How does a small protein grip a surface where greasy side chains lie right beside charged ones? It has to cover the hydrocarbon without stranding a charge that water would otherwise solvate. That is the problem posed by this largely helical site on zinc finger and BTB domain-containing protein 8A.1-A from Xenopus laevis. All structures and outcomes here are computed by a model, and none comes from an experiment.

The target sequence is: MGMEFSSHHIRLLQQLDEQRQKDLFCDCHIIVEGQMFKAHRNVLFASSGYFKMLLSQSCRDMGEPITATFDVFSADTFTAILDFVYSGKLPLSGQNVIEVMSAARYLQMTDVIGVCKMFIKSSLDINEKDRDGFFSLSDKDAGSNGSGLEHHHHHH

The starting binder, 92 residues long, is: MKKFEKKAYKKALKEINKVEKSGKLDPSMKKAIAIFKEIEKYSIDEALDILQEEYEKLKEGIKENGNKDPKIIKLLYAVEFYLDFLEIIKEN

Here is the predicted structure of the unmutated complex.
């Protein structure tokens, strides 16, 4: 029986996020509303069906960073999504949840869609509590990290 | 909940309007857009059935054209986004 350290993946992701913040090994550039974001291809590939498809077709041109431009969501929305990719924490509010969910559908990120659905359901009649907190998938929800060719089925 | 539904519809419609303004549209895109603009007059169950059918037609158009046209892809995901939201409402 193998031993497992529950904090291993959190620590690894924190190191990757530190590298992203310092522009170390960033080989993908994303432009939204004229703002440039830098990230790692393999992290985006693992997290988003859109990037999985995009990067699969672009791997042959390895000389320079791959650049993608989006006009279907705001820079603030992409900031939240990219922070989620590198931390698992998604800063949701009643003001941004619809745009974040829309962006996640476009980027084929089923985990983000799931977190948005949970936030929306908790905002309905069941809970009247404040909604200023972050929502995250704290467990190992099997939403296949947005593999790009998967059916878009509603969970539950 | 109607506050979120109105926001979701407006977001999807905003993206659909951008697609409509961006250039030439084939018949399946034109039909899906026309139907989406009238979808609020239907019940949730009717809207789900109608939009699911249009969604499948858009997917078939992609396969038949071998198409990676950004316009149909954007339209497809805007419709799918609103379908996701309607399912949340139906289940609650």
């Amino acid at each position: 029986m193998g031993m497992e350290f529950s904090s291993h993946h959190i620590r690894l992701l924190q190191q990757l996020d530190e590298q992203r913040q310092k522009d170390l090994f960033c080989d993908c550039h994303i432009i939204v509303e004229g703002q440039m974001f830098k990230a790692h291809r393999n992290v985006l590939f693992a997290s988003s069906g859109y990037f999985k498809m995009l990067l699969s077709q672009s791997c042959r041109d390895m000389g320079e960073p791959i650049t993608a431009t989006f006009d279907v969501f705001s820079a603030d929305t992409f900031t939240a999504i990219l922070d989620f990719v590198y931390s698992g924490k998604l800063p949701l509010s009643g003001q941004n949840v619809i745009e974040v969910m829309s962006a996640a559908r476009y980027l084929q990120m089923t985990d983000v869609i799931g977190v948005c659905k949970m936030f929306i359901k908790s905002s309905l009649d069941i809970n009247e509590k404040d909604r200023d907190g972050f929502f995250s998938l704290s467990d190992k929800d099997a939403g296949s990290n947005g593999s790009g060719l998967e059916h878009h089925h509603h969970h539950h | 909940m109607k506050k979120f539904e109105k926001k979701a519809y407006k977001k999807a419609l905003k993206e659909i309007n951008k697609v409509e303004k961006s250039g030439k549209l084939d018949p399946s895109m034109k039909k899906a857009i026309a139907i989406f603009k009238e979808i609020e007059k239907y019940s949730i169950d009717e809207a789900l059935d109608i939009l699911q059918e249009e969604y499948e037609k858009l997917k078939e158009g992609i396969k038949e054209n071998g198409n990676k046209d950004p316009k149909i892809i954007k339209l497809l995901y805007a419709v799918e986004f609103y379908l996701d939201f309607l399912e949340i409402i139906k289940e609650n």

The binder meets the target mainly through its first and fourth helices. Its Phe4, Ala8, Phe81 and Phe85 gather around target Ile98, its Glu80 and Asp84 pair with target Arg105, and its Lys11, Lys18 and Lys74 reach the target loop holding Asp71 and Val72. Every edit is to the binder, and every mutant is built on and compared with the running best, which begins as this design.

What does p.Lys7Trp+p.Lys68Asn+p.Lys74Val do? It ranks far lower, and no reliable complex emerges. Binder Lys7 had hydrogen-bonded to the backbone of target Gly94 and leaned on Ile98, while Lys74 formed a salt bridge with target Asp71. Neither replacement offers a positive charge on a flexible arm, which may be the trouble. Loop residue 68 had no lasting contact.

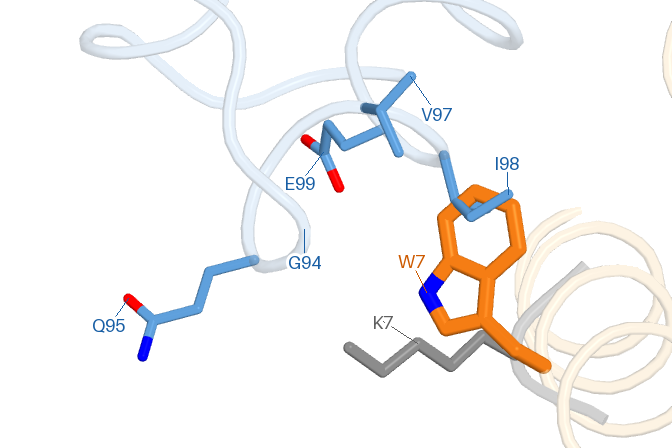
The p.Lys7Trp edit, overlaid on the earlier pose near target Gly94 and Ile98, with the old side chain gray, the new one orange and target residues blue. The close-ups each come from a single predicted structure, whose polar contacts are dashed; the text follows the consensus of the predictions, so the two can differ.

How does p.Lys18Met+p.Phe81Lys+p.Asp84Val fare? It underperforms badly in silico, leaving its placement uncertain. Binder Phe81 lay against target Ile98, Met101, Ser102 and Arg105, and Asp84 paired with that arginine. Adding a positive charge here while removing a negative one plausibly repels Arg105. Methionine also cannot supply Lys18's hydrogen bond to the target Asp71 backbone.

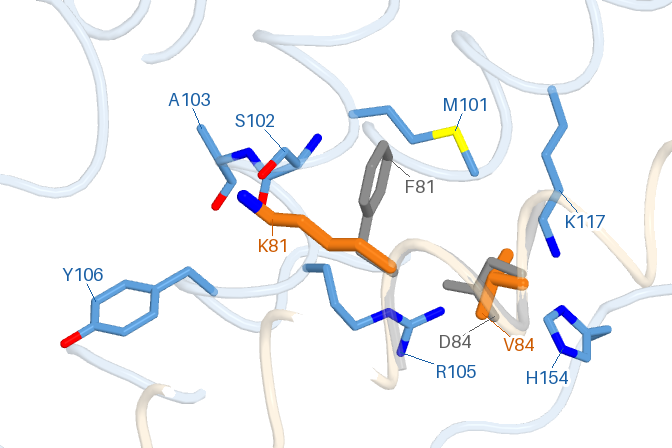
The p.Phe81Lys and p.Asp84Val edits, overlaid on the earlier pose near target Met101, Ser102 and Arg105.

And p.Leu83Tyr+p.Glu87Lys+p.Ile88His, all in the fourth helix? This mutant is expected to be a much weaker binder, with no dependable pose. Of these positions only Ile88 steadily touched the target, at Lys117 and Ile120. A polar histidine may suit that hydrocarbon poorly, and the new lysine adds positive charge near an already basic region.

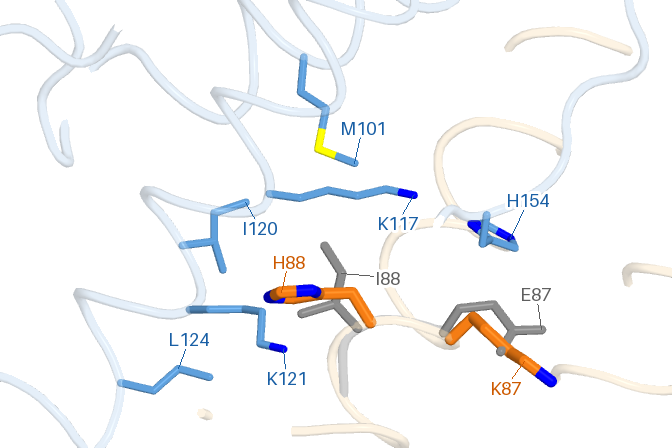
The p.Ile88His and p.Glu87Lys edits, overlaid on the earlier pose near target Lys117, Ile120 and Lys121.

What follows from p.Lys18Tyr+p.Lys68Arg+p.Lys74Leu? It is predicted to diminish binding sharply, and the model cannot settle where it sits. Binder Lys18 and Lys74 both engaged target Asp71, through its backbone and side chain respectively. As with valine earlier, leucine at 74 cannot form the salt bridge, a possible shared cause.

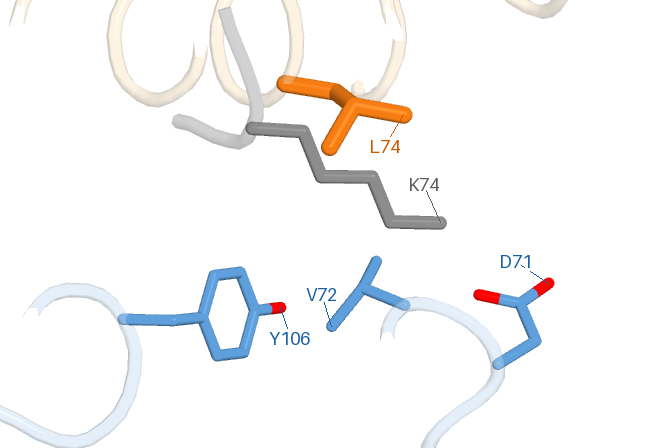
The p.Lys74Leu edit beside target Asp71, Val72 and Tyr106.

Where does p.Phe85Leu+p.Glu87Ala+p.Asn92Arg land? It ranks lower, and the binder shifts. Its Phe85 had rested on target Ile98 and Ile120, but the smaller leucine only grazes Ile120 and Leu124. Arg92 gives up the asparagine's contact with target Leu124, and residue 87 stays out of contact. Binder Val19 and Met29 find new partners, yet Phe4 leaves target Gly94, Val97 and Ser123, suggesting a poor trade.

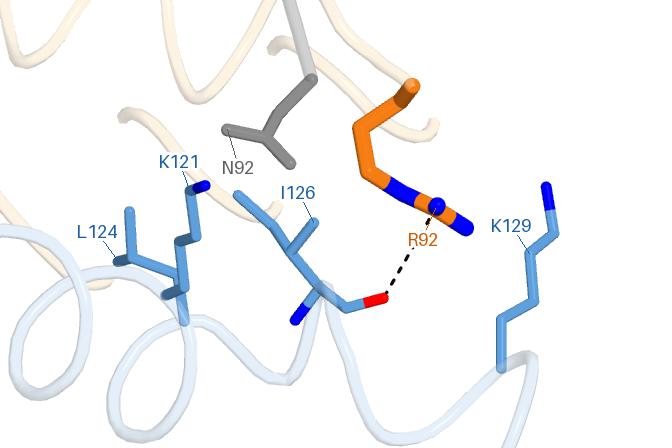
The p.Asn92Arg edit near target Lys121 and Leu124.

What about p.Met1Gln+p.Lys18Ile+p.Asp84Glu? It underperforms in silico. Binder Gln1 still touches target Leu124, and the longer Glu84 keeps the Arg105 salt bridge while reaching Lys117 and Met101. However, Ile18 loses the hydrogen bond to target Asp71, binder Lys7 slips off Ile98, and binder Phe81 off Arg105. An added salt bridge apparently need not repay losses elsewhere.

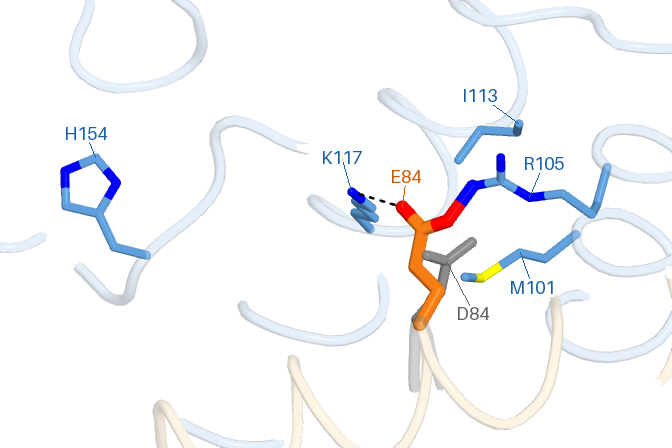
The p.Asp84Glu edit among target Met101, Arg105 and Lys117.

How does p.Lys2Asn+p.Glu15His+p.Asn92Ser compare? It is expected to be a weaker binder, and it docks differently. Binder Glu15 only brushed target Asp71 and Val72, whereas His15 lies against Gly94. Ser92 no longer reaches target Leu124, and residue 2 has no regular partner either way. These small changes do not readily explain the move.

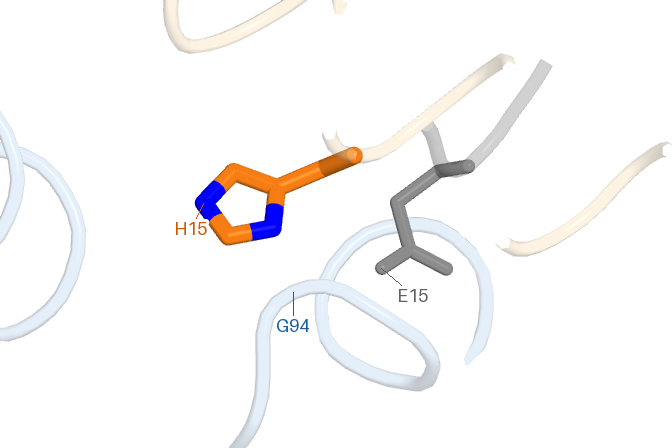
The p.Glu15His edit beside target Gly94, with the old binder overlaid on the new pose.

What happens with p.Ala8Gly+p.Glu15Gln+p.Tyr77Phe? The mutant ranks far lower and yields no trustworthy arrangement. Binder Ala8 touched target Ile98, and glycine both removes that methyl group and tends to loosen helices. Binder Tyr77 lay against target Arg105, Tyr106 and Gln108, hydrogen-bonding to the last, and phenylalanine lacks its hydroxyl. Either loss could matter, and the marginal contact at 15 offers little clue.

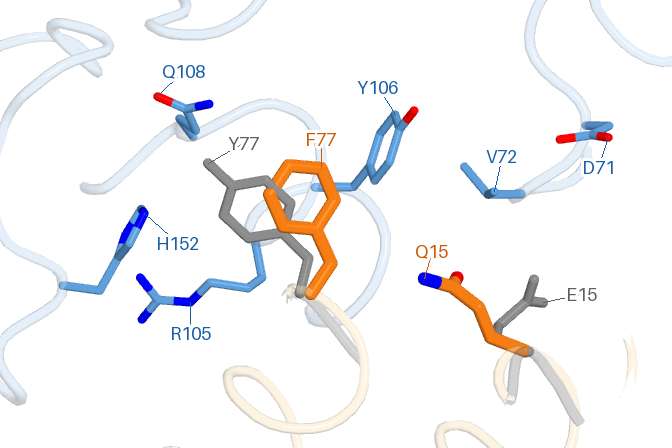
The p.Tyr77Phe and p.Glu15Gln edits, overlaid on the earlier pose near target Val72, Tyr106 and Gln108.

And p.Lys7Arg+p.Tyr77Phe+p.Phe85Leu? This combination is predicted to diminish binding, and it adopts another pose. Despite keeping the charge, binder Arg7 loses the lysine's hold on target Gly94 and Ile98. Phe77 sits against target Ser102, Arg105 and Tyr106 without the Gln108 hydrogen bond, and Leu85 again just skims Ile120 and Leu124. Conservative substitutions, it seems, can together unseat a binder.

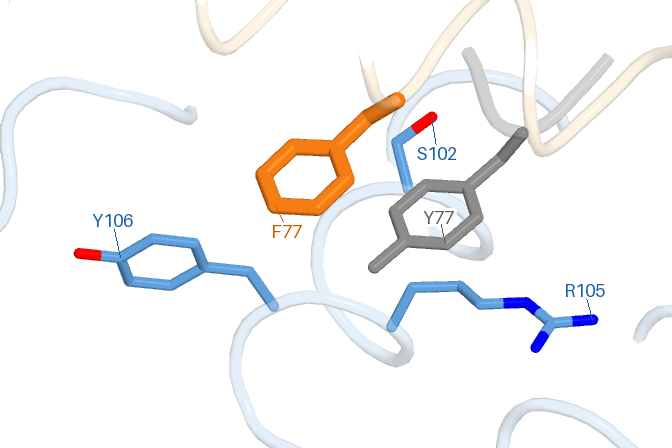
The p.Tyr77Phe edit beside target Ser102, Arg105 and Tyr106, with the old binder overlaid on the new pose.

What comes of p.Leu83Ala+p.Glu87Gln+p.Glu91Thr? It underperforms heavily in silico, with no well-defined complex. None of these fourth-helix residues held a steady contact, so the interface does not explain the result. Altered packing within the binder or the loss of negative charge are only guesses.

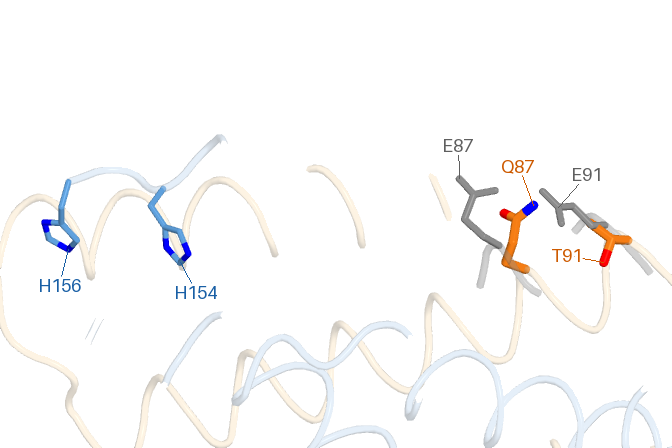
The p.Glu91Thr and p.Glu87Gln edits near target His154 and His156.

How does p.Lys7Arg+p.Lys11Glu+p.Phe81Tyr turn out? It is expected to be a far weaker binder, and its position is unresolved. Binder Lys11 had hydrogen-bonded to the target Val72 backbone, touched Ile98 and Ser102, and paired with Glu99, so a glutamate probably sets acid against acid. Tyr81 also brings a hydroxyl into a largely greasy contact, and Lys7's link to target Gly94 is again at risk.

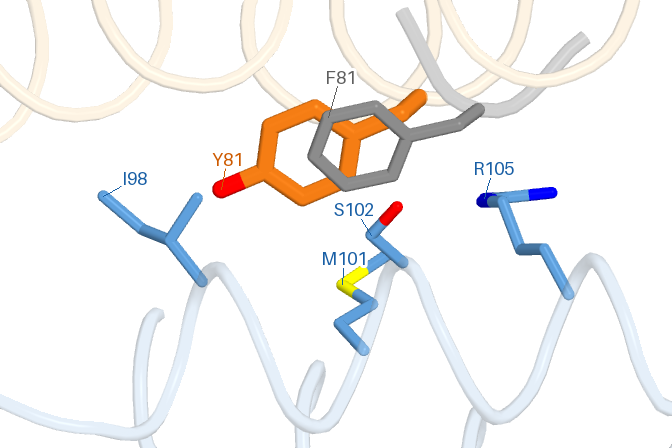
The p.Phe81Tyr edit among target Ile98, Met101, Ser102 and Arg105.

What of p.Lys11Arg+p.Glu15Asn+p.Glu91Thr? It ranks far lower, with no convincing docked structure. Arginine preserves the charge at binder position 11, but its broad, flat tip may not fit where lysine bridged target Val72 and Glu99. That reading is tentative, since Glu15 and Glu91, with little or no contact, are also replaced in other mutants that rank lower.

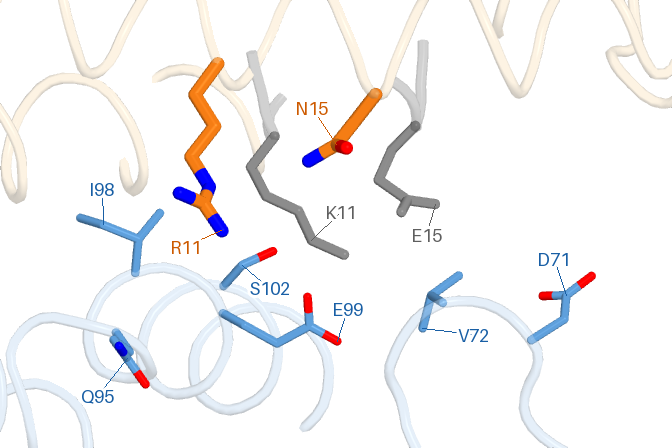
The p.Lys11Arg and p.Glu15Asn edits, overlaid on the earlier pose near target Val72, Glu99 and Ser102.

Where does p.Met1Phe+p.Ile73Tyr+p.Glu87Trp land? It outperforms the start by a wide margin in silico and becomes the running best, with all three edits carried forward. Binder Ile73 had no steady partner, but Tyr73 settles against target Tyr50 and Tyr106 and hydrogen-bonds to Gln108. Phe1 retains the contact with target Leu124, Trp87 makes no lasting contact, and binder Lys11 now packs against target Glu99. The tyrosine's ring and hydroxyl offer the likeliest explanation, though no mutant tests that edit alone.

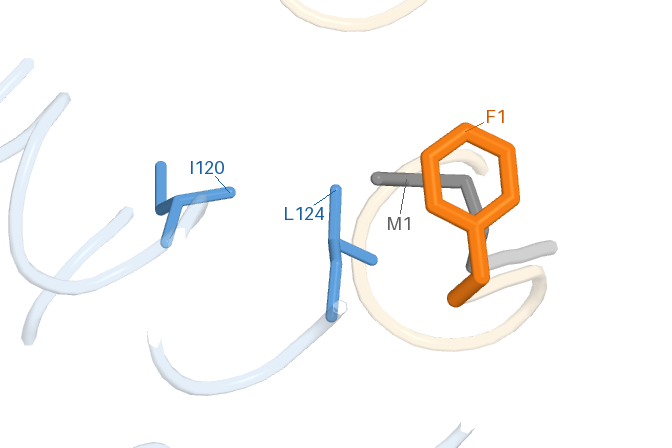
The p.Met1Phe edit beside target Ile120 and Leu124.

What does p.Phe4Leu+p.Glu15Lys+p.Phe81Leu do? It is predicted to diminish binding greatly, and the model finds no secure placement. In the running best, Phe4 covers target Gly94, Val97, Ile98 and Ser123, and Phe81 covers Met101, Ser102 and Arg105. Leucine is greasy too, but perhaps cannot fill the space of a broad ring. The charge also reverses at binder position 15, which now rests on target Val72.

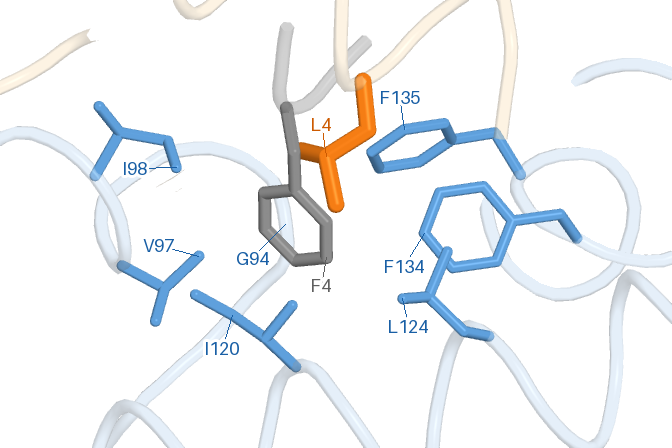
The p.Phe4Leu edit among target Gly94, Val97, Ile98 and Ile120.

And p.Phe4Tyr+p.Asn67Ile+p.Lys68Glu? This mutant is predicted to boost binding, and it becomes the running best with all three edits kept. Binder Tyr4 preserves the phenylalanine's contacts and adds target Ile120. In the loop, where neither old residue had a steady partner, Ile67 nestles against target Tyr50, Met53 and Leu54, and Glu68 hydrogen-bonds to Gln57. Binder Asn65 gains target Met53, while Lys74 leaves target Tyr106. Covering another hydrophobic patch probably helps, although the credit cannot be divided.

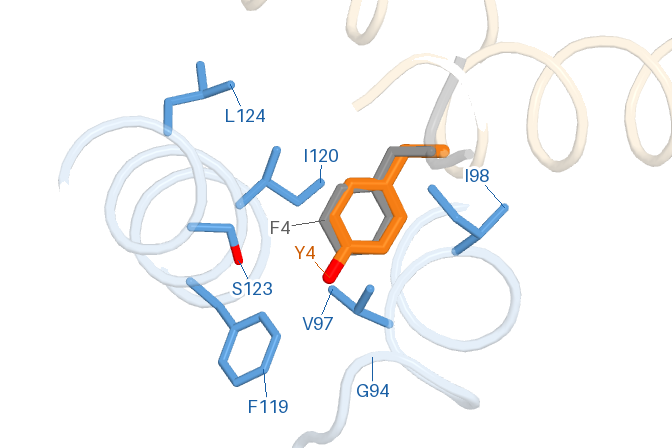
The p.Phe4Tyr edit among target Val97, Ile98, Ile120 and Ser123.

How does p.Glu15His+p.Glu80Gln+p.Phe85Val fare? It ranks far lower. Binder Gln80 still touches target Arg105 but has no charge for the salt bridge, and Val85 contacts Met101 in place of Ile98, which binder Phe81 picks up. His15 gains a hydrogen bond to the target Val72 backbone just as binder Lys11 loses its own. Binder Tyr4 also leaves target Gly94, and Asn65 leaves Met53. The lost charge pair and smaller side chain at 85 are plausible causes.

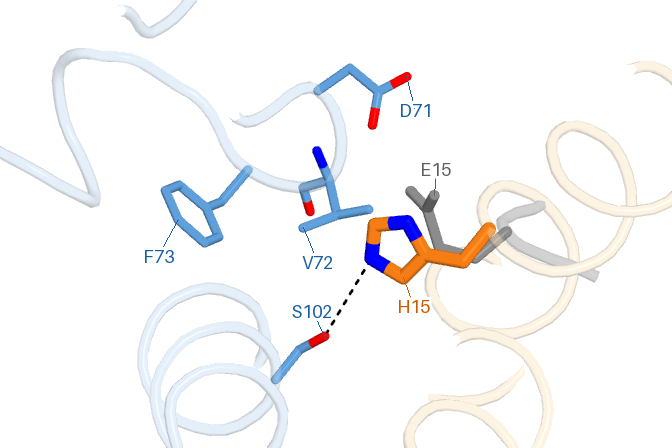
The p.Glu15His edit near target Asp71, Val72 and Phe73.

What follows from p.Ile67Phe+p.Tyr77Arg+p.Phe81Trp? It underperforms severely in silico, without a credible pose. Binder Tyr77 by now lies against target Val72, Arg105 and Tyr106 and hydrogen-bonds to Ser102, so arginine would put like charges together. Larger rings may also crowd binder position 67 against target Tyr50, Met53 and Leu54, and position 81 against Met101, Ser102 and Arg105.

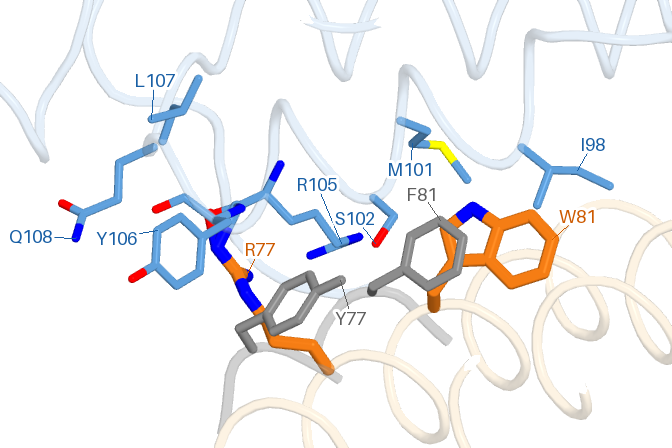
The p.Phe81Trp and p.Tyr77Arg edits near target Met101, Ser102, Arg105 and Tyr106.

The best design overall therefore carries p.Met1Phe+p.Phe4Tyr+p.Asn67Ile+p.Lys68Glu+p.Ile73Tyr+p.Glu87Trp. It ranks far higher than the start, and its interface is predicted with confidence.

Its sequence is: FKKYEKKAYKKALKEINKVEKSGKLDPSMKKAIAIFKEIEKYSIDEALDILQEEYEKLKEGIKENGIEDPKIYKLLYAVEFYLDFLWIIKEN

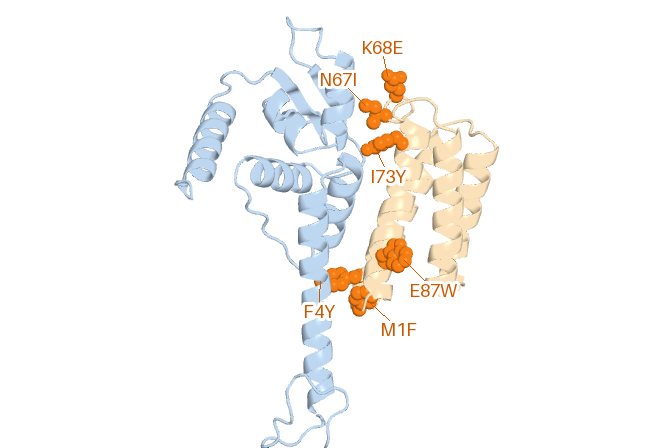
The final complex, with the target pale blue, the binder pale orange and side chains that differ from the start as orange spheres.

So what does this target want? The predictions favor aromatic rings at binder positions 4, 81 and 85, over the stretch from target Val97 to Arg105, with Ile88 reaching Met101 and Ile120. They favor tyrosines at 73 and 77, which combine packing around target Tyr106 with hydrogen bonds, and an isoleucine at 67 against target Tyr50, Met53 and Leu54, with Glu68 reaching Gln57. Around these they favor matched polar partners: acids at binder 80 and 84 for target Arg105 and, from 84, Lys117, and lysines at binder 7, 11, 18 and 74 for target Gly94, Glu99, Val72 and Asp71.

They disfavor shrinking those rings, placing positive charge beside target Arg105, and removing the lysines that face the Asp71 loop. Every replacement tried for binder Phe81 or Glu15 appears only in lower-ranking mutants. Because edits always come in groups, these preferences remain inferences, but both predicted gains come from keeping the central contacts and extending the interface at its edge.